# Mutating a nanobody against a RelE/StbE toxin

The surface this nanobody covers is mostly helical, with a run of acidic side chains beside aromatic and aliphatic ones, and a strand from the start of the chain along one edge. It belongs to a RelE/StbE family mRNA interferase, the toxin of a type II toxin-antitoxin system from the Parcubacteria group.

Target sequence: MKVFFHKHFRKRFAKLPSKIKDKFDIQLELFYKNLHDERLNNHELHGKYINHRSINVTGDIRAVYRKTDTVMGSVLFVDIGTHPELYS

Starting nanobody: EVQLVESGGGLVQPGGSLRLSCAASGFTFMYYEYSWVRQAPGKGLEWIGRIGLAGYTKYNPSLKSLVTISRDNSKNTLYLQMNSLRAEDTATYYCARVGAATGVMDYWGQGTTVTVSS

Predicted structure:
């Protein structure tokens, strides 16, 4: 499985504290090994993020991704932040 | 089997620059963090820095202005760019694979030697 990061995700990720970046890498490692791991809380989103899914980074911070149409078996992380940040 | 092979070492003049490479095989490169570590002759190990799965970097504060770590997941290769080299940077340079959850350096390369001398 290949993972890509949207420019918007990269901009928001770069501004996060290093502890949060570390926690994202832990979650991404789990995602690579088993995207059904319950520690991810991987679930569908609705509304603004129709056809997207989220995984937990911390209790407050989520990473939002979707499957890509162009590379089979690949995902694109599009956003990261708290619930207010993602839905503002 | 897991292999990490450093290259790009050699003799360089003071003030010079050098880029080291670490070629990975036998595992999925993009699933891991990586660190660079060095050991000067007769000295202990000195951590240089690391790069995470999403590409962010952390550096030893004493070396931060002199080094840049990068990774190319399409080539399964880790890089260390070093600038403004001094005699004290003479060392064997190692790359190491790191589990993101564990923080453990579980596999190391055999090292490449950099000598900074006029």
């Amino acid at each position: 499985m290949k993972v890509f990061f949207h420019k918007h995700f990269r901009k928001r990720f770069a501004k996060l504290p290093s502890k949060i970046k570390d926690k994202f890498d832990i979650q991404l490692e789990l995602f690579y090994k088993n995207l059904h791991d319950e520690r991810l809380n991987n679930h569908e989103l609705h509304g603004k993020y129709i056809n997207h899914r989220s995984i937990n980074v911390t209790g407050d911070i989520r990473a939002v991704y979707r499957k890509t149409d162009t590379v089979m078996g690949s995902v694109l992380f599009v956003d990261i932040g708290t619930h207010p940040e993602l839905y503002s | 089997e897991v292999q990490l092979v450093e290259s790009g070492g050699g003799l360089v003049q003071p003030g010079g620059s050098l880029r080291l490479s670490c070629a990975a095989s036998g595992f999925t490169f993009m699933y891991y963090e990586y660190s660079w570590v060095r050991q000067a002759p007769g000295k202990g190990l000195e951590w240089i820095g690391r790069i995470g799965l999403a590409g962010y970097t952390k550096y030893n504060p004493s070396l931060k202005s002199l080094v840049t770590i990068s990774r190319d997941n399409s080539k399964n290769t880790l890089y260390l760019q070093m600038n403004s080299l001094r005699a004290e940077d003479t060392a064997t340079y190692y790359c190491a694979r790191v589990g993101a959850a564990t923080g453990v350096m579980d596999y190391w390369g055999q090292g490449t030697t950099v000598t900074v001398s006029s």

Residues are numbered sequentially along each chain, not by an antibody scheme. All structures and binding effects here are computed, and none has been tested experimentally.

In the starting model, the binder's CDR2 loop lies against target F13 and the helix carrying D22, D25 and E29. CDR1 rests on target Y32, and CDR3 reaches target D25 and E29. Each mutant is made from the best design so far and compared with it.

1. Y56M seems to hurt predicted binding badly. In CDR2, the binder's Y56 lies against target F13, K21, D22 and D25, and hydrogen bonds to both the side chain and backbone of D22. Methionine has neither the ring nor the hydroxyl, and the mutant has no reliable modeled position on the target.

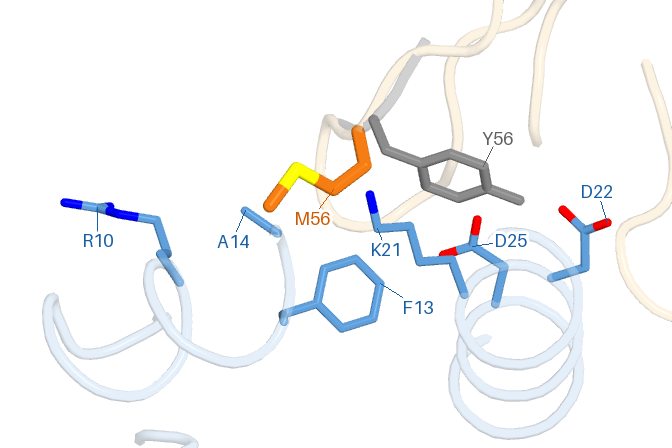
Y56M near target F13, K21, D22 and D25, with the old side chain gray, the new one orange and target residues blue. The close-ups each come from a single predicted structure, whose polar contacts are dashed; the description keeps to bonds found in a majority of the models.

2. According to the prediction, the R50Y mutant binds far worse than the starting design. The binder's R50, also in CDR2, forms a salt bridge with target D22. A neutral tyrosine cannot replace that charge pair, which is a likely cause, although the mutant's placement is too uncertain to inspect.

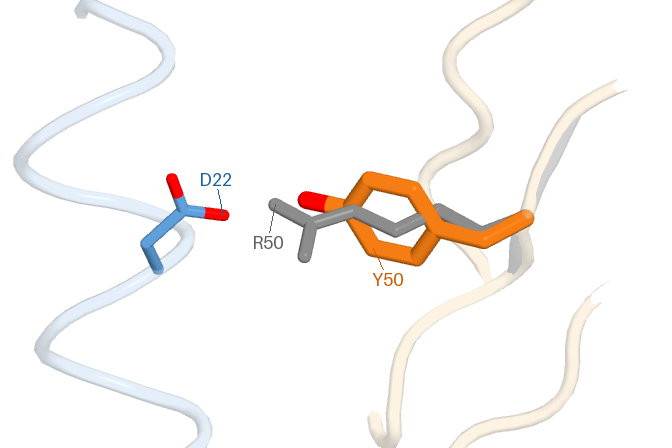
R50Y laid onto the starting design's pose, beside target D22.

3. The Y56I mutant is expected to show much weaker binding than the starting design. No dependable complex emerges. Isoleucine is hydrophobic, but its branched shape is probably a poor substitute for a flat ring against target F13 and K21.

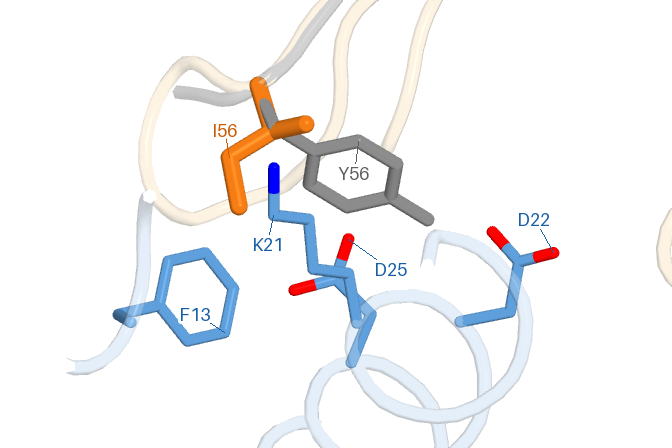
Y56I superimposed on the starting pose, with target F13, K21, D22 and D25.

4. With Y56K, the nanobody is predicted to bind far less tightly. Lysine could in principle pair with target D22 or D25, both neighbors of the original tyrosine, yet the mutant does not dock convincingly. A complementary charge apparently cannot make up for the lost ring and hydroxyl.

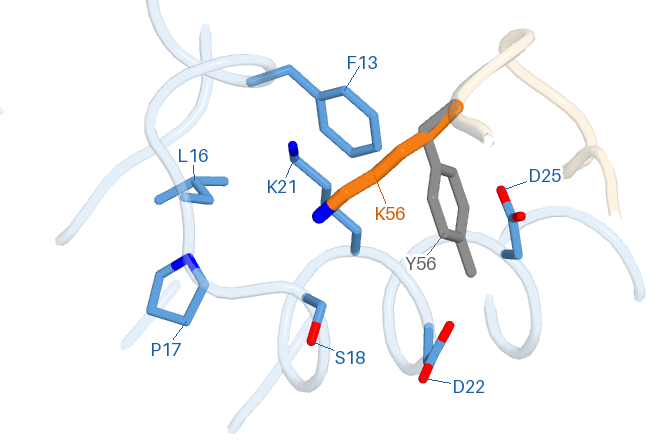
Y56K overlaid on the starting pose, near target F13, S18, K21, D22 and D25.

5. If the binder takes Y56A, its complex is predicted to form much less readily. Alanine removes most of the side chain that meets target F13, K21 and D22, and the binding geometry becomes uncertain. Flexible, branched, charged and small replacements all fare poorly, suggesting that this spot suits tyrosine's particular shape and chemistry.

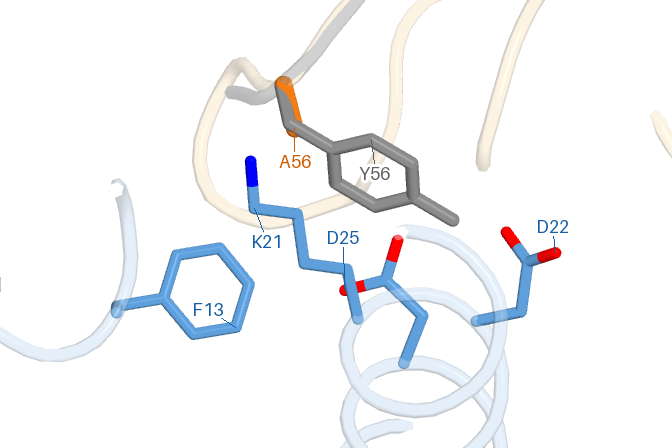
Y56A placed on the starting pose, with target F13, K21, D22 and D25.

6. G99L seems to help predicted binding, and this mutant becomes the best design so far. Like the glycine it replaces in CDR3, leucine only grazes target E29. The changes lie elsewhere: binder Y31 gains a hydrogen bond to the backbone of target M1, binder A100 meets target I26, and binder M30 leaves target Y32. Leucine may act indirectly, by restricting a flexible loop.

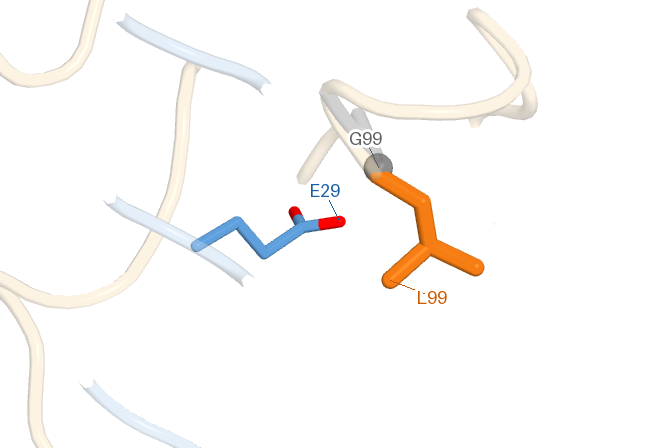
G99L beside target E29.

7. By the prediction, the Y31R mutant binds about as well as the best design so far, and it is not kept. Arginine at this CDR1 position still rests against target Y32 but loses the hydrogen bond to the backbone of target M1. That bond therefore looks dispensable, at least with arginine here.

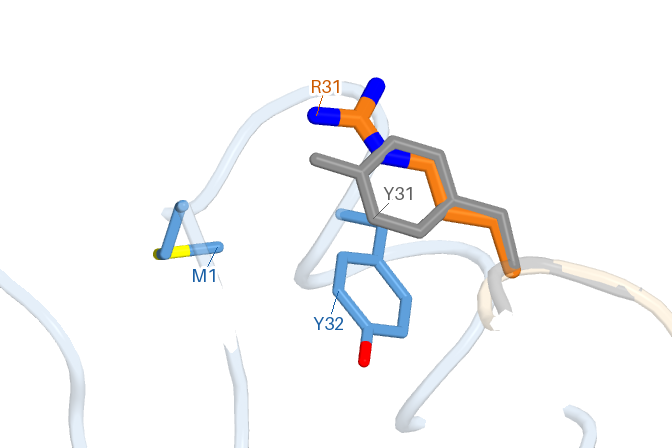
Y31R with target M1 and Y32.

8. The M30E mutant is expected to bind on par with the best design so far. In CDR1, methionine touches target K2 and V3, whereas glutamate makes a salt bridge with K2. Trading packing for a charge pair appears to come out even, so methionine stays.

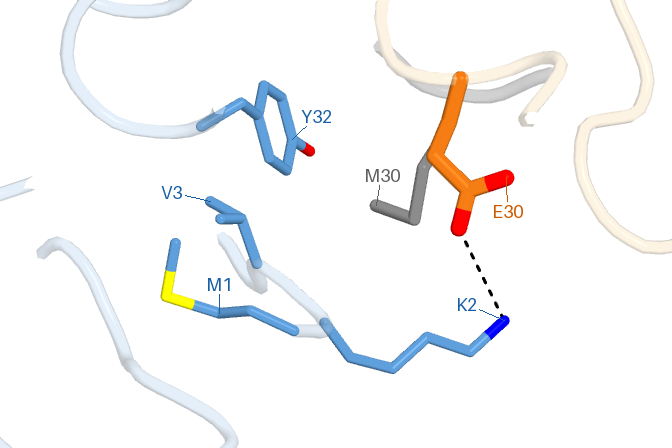
M30E near target M1, K2, V3 and Y32.

9. With A100K, the nanobody is predicted to hold the target about as tightly as before. This CDR3 residue keeps its backbone hydrogen bond to target E29 and its contacts with target D25 and I26. It stops packing against E29 and reaches target D22, forming a salt bridge. The cost of desolvating and ordering a lysine may cancel that gain, and alanine is retained.

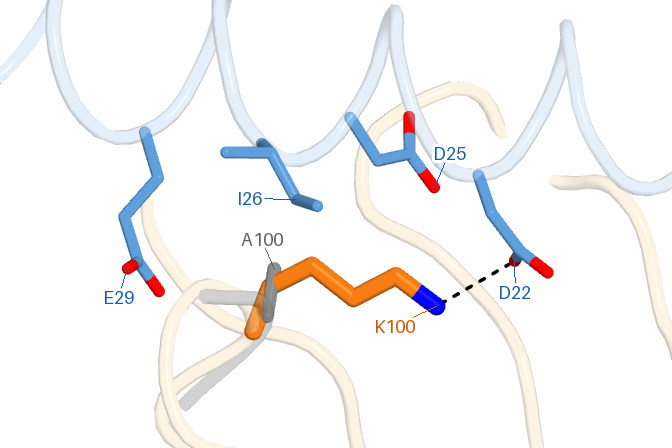
A100K with target D22, D25, I26 and E29.

10. If the binder takes L99R, the complex is expected to form about as readily. A glancing contact with target E29 becomes a salt bridge, and binder M30 returns to target Y32. Again a new charge pair brings no clear benefit, perhaps because water already satisfies both charges well. Leucine stays.

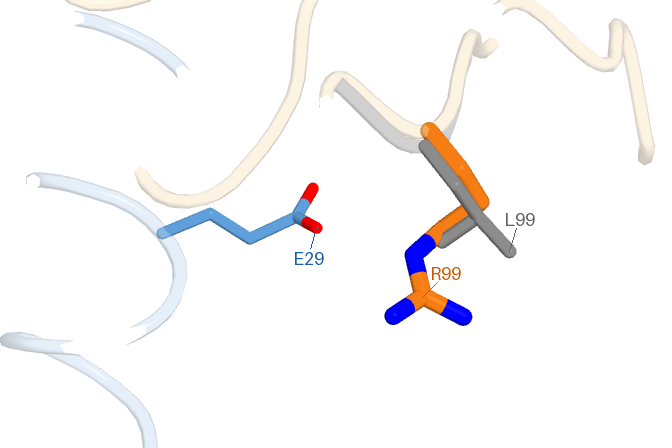
L99R beside target E29.

11. A54S seems to improve predicted binding, and it joins G99L in the best design so far. Serine at this CDR2 position preserves alanine's packing against target F13 and F24 and its backbone hydrogen bond to target D25. Its hydroxyl adds a hydrogen bond to D25, and its backbone gains one to target R10. Meanwhile, binder M30 regains target Y32 and binder A100 loses target D25. The benefit plausibly comes from adding polar bonds with very little bulk.

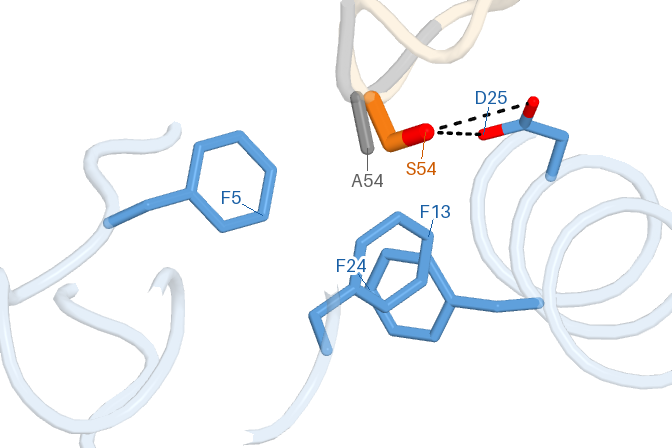
A54S among target F5, F13, F24 and D25.

12. The prediction has the S54G mutant binding far worse than the best design so far. It yields no trustworthy arrangement on the target. Losing the hydroxyl is unlikely to be the whole story, since alanine lacks it too. Glycine also removes the carbon that meets target F13 and F24, and may loosen the loop.

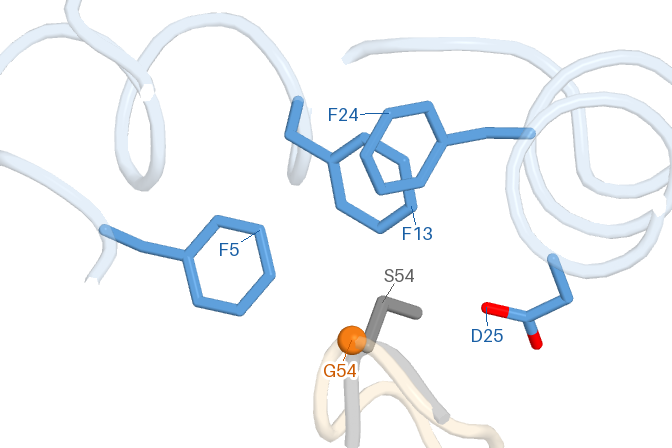
S54G among target F5, F13, F24 and D25.

13. The L53R mutant is expected to show much weaker binding. The binder's L53, in CDR2, nestles against target D25, L28, E29 and Y32. Despite the nearby acids, the arginine mutant cannot be placed with confidence. This spot probably needs a compact hydrophobic group to cover target L28 and Y32.

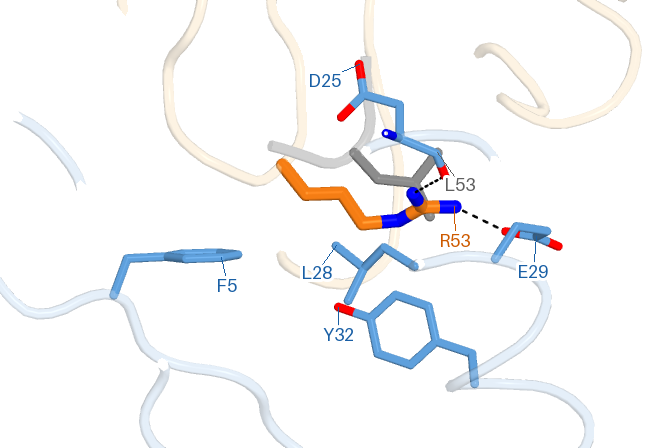
L53R with target F5, D25, L28, E29 and Y32.

14. With A100F, the nanobody is predicted to bind far less tightly. Alanine sits against target I26 and E29, close enough for its backbone to hydrogen bond to E29. The mutant's position is unresolved, but a rigid ring may not fit where a flexible lysine could bend away.

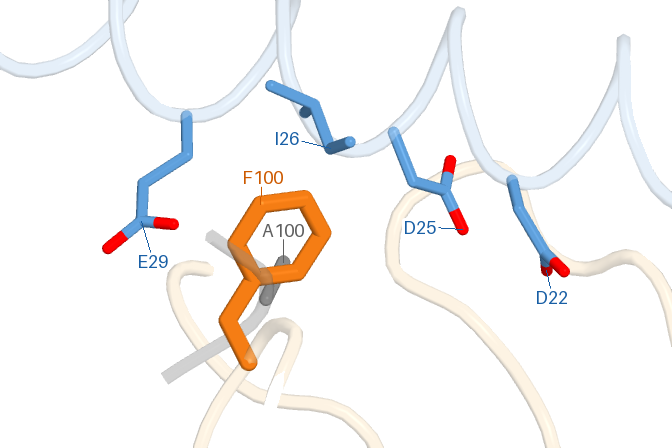
A100F with target D22, D25, I26 and E29.

15. If the binder takes V98H, the complex is predicted to form about as readily, so valine stays. This CDR3 valine only brushes target E29, and histidine makes no lasting contact. Binder L99 and A100 gain packing on target E29 and D25 respectively, while binder L53 loses target D25 and binder S54 loses its bond to target R10. These shifts may offset one another.

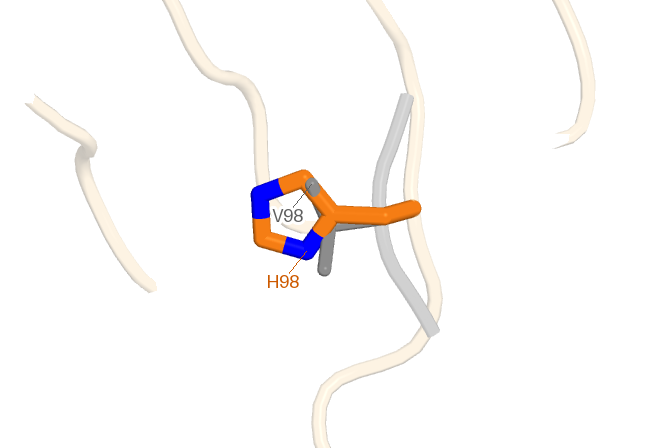
V98H, with no target residue close enough to be drawn.

16. S54Y seems to hurt predicted binding severely. Tyrosine spreads across target F5, F9 and R10 as well as F13 and F24, and keeps the backbone bond to target D25. However, serine's side-chain bond to D25 and backbone bond to R10 disappear, and binder L53 and A100 lose target D25 and I26 respectively. The large ring probably wedges its neighbors out of place.

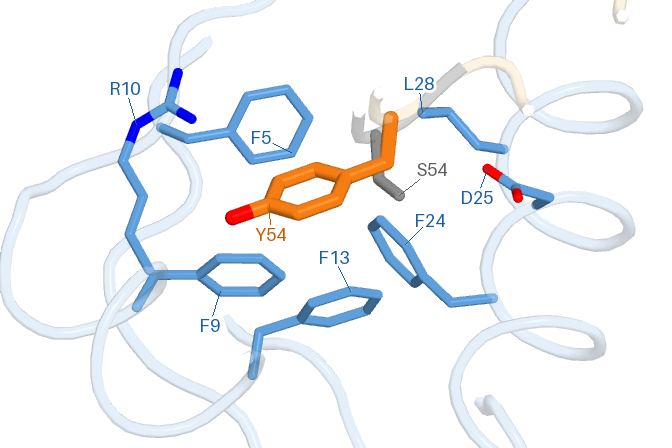
S54Y among target F5, F9, R10, F13, F24 and D25.

17. According to the prediction, the A100I mutant binds worse than the best design so far. Isoleucine touches target D25 and I26 but gives up both the packing and the backbone hydrogen bond with target E29. Farther away, binder Y31 gains target K33 but loses its bond to target M1, binder M30 leaves target K2, and binder K58 loses its salt bridge with target D22. Branching so near the backbone may shift the whole nanobody.

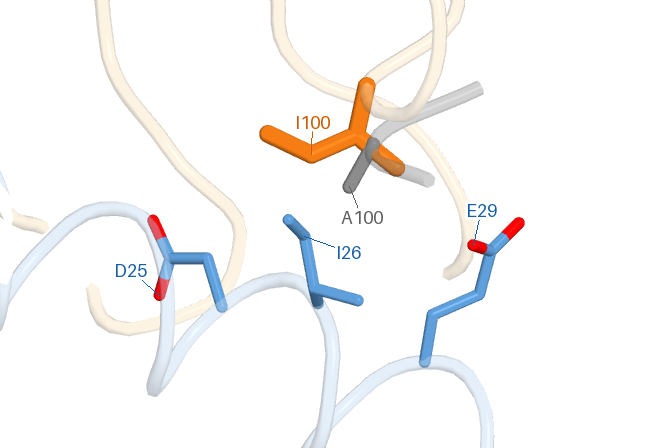
A100I with target D25, I26 and E29.

18. The Y31L mutant is expected to show much weaker binding. Leucine still touches target Y32 and loses the hydrogen bond to target M1. Arginine does the same with no evident penalty in the earlier design, so the contacts do not explain this drop.

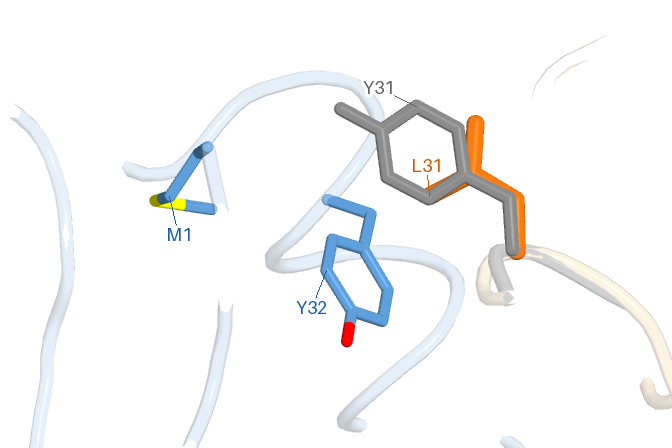
Y31L with target M1 and Y32.

The best design overall is A54S/G99L. It is predicted to bind far better than the starting nanobody, with moderate confidence in the modeled interface.

Final sequence: EVQLVESGGGLVQPGGSLRLSCAASGFTFMYYEYSWVRQAPGKGLEWIGRIGLSGYTKYNPSLKSLVTISRDNSKNTLYLQMNSLRAEDTATYYCARVLAATGVMDYWGQGTTVTVSS

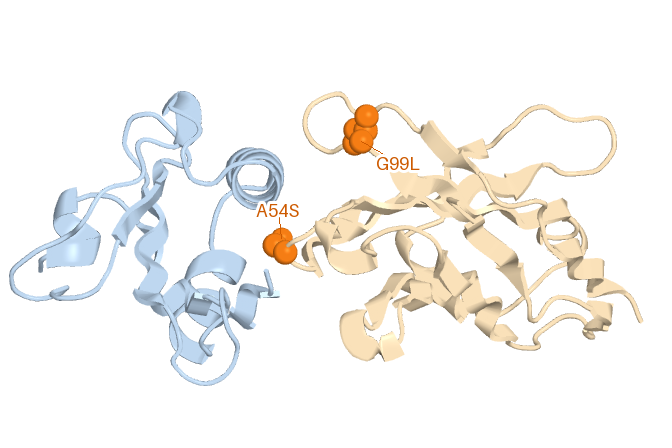
The whole final complex, with the target pale blue, the binder pale orange and the A54S/G99L side chains as orange spheres.

The predictions favor a binder whose CDR2 carries the interface. That means a hydrophobic leucine at 53 against target L28 and Y32, and a small serine at 54 that fits beside target F13 and F24 while bonding to target D25. It also means tyrosine at 56, which in the final model lies against target F13, S18 and K21 without its initial bonds to D22. Positive charges at binder 50 and 58 pair with target D22, although only 50 is probed directly.

Around that core, the models prefer leucine over glycine at binder 99, with arginine about equivalent. Alanine at 100 keeps the backbone bonded to target E29, and lysine is tolerated there. Position 31 accepts tyrosine or arginine against target Y32.

The predictions argue against replacing binder R50, L53 or Y56, and against glycine or a large ring at 54, aromatic or branched side chains at 100, and leucine at 31. Extra salt bridges from binder 30, 99 or 100 bring no clear predicted gain, so on this surface a close fit appears to count for more than added charge.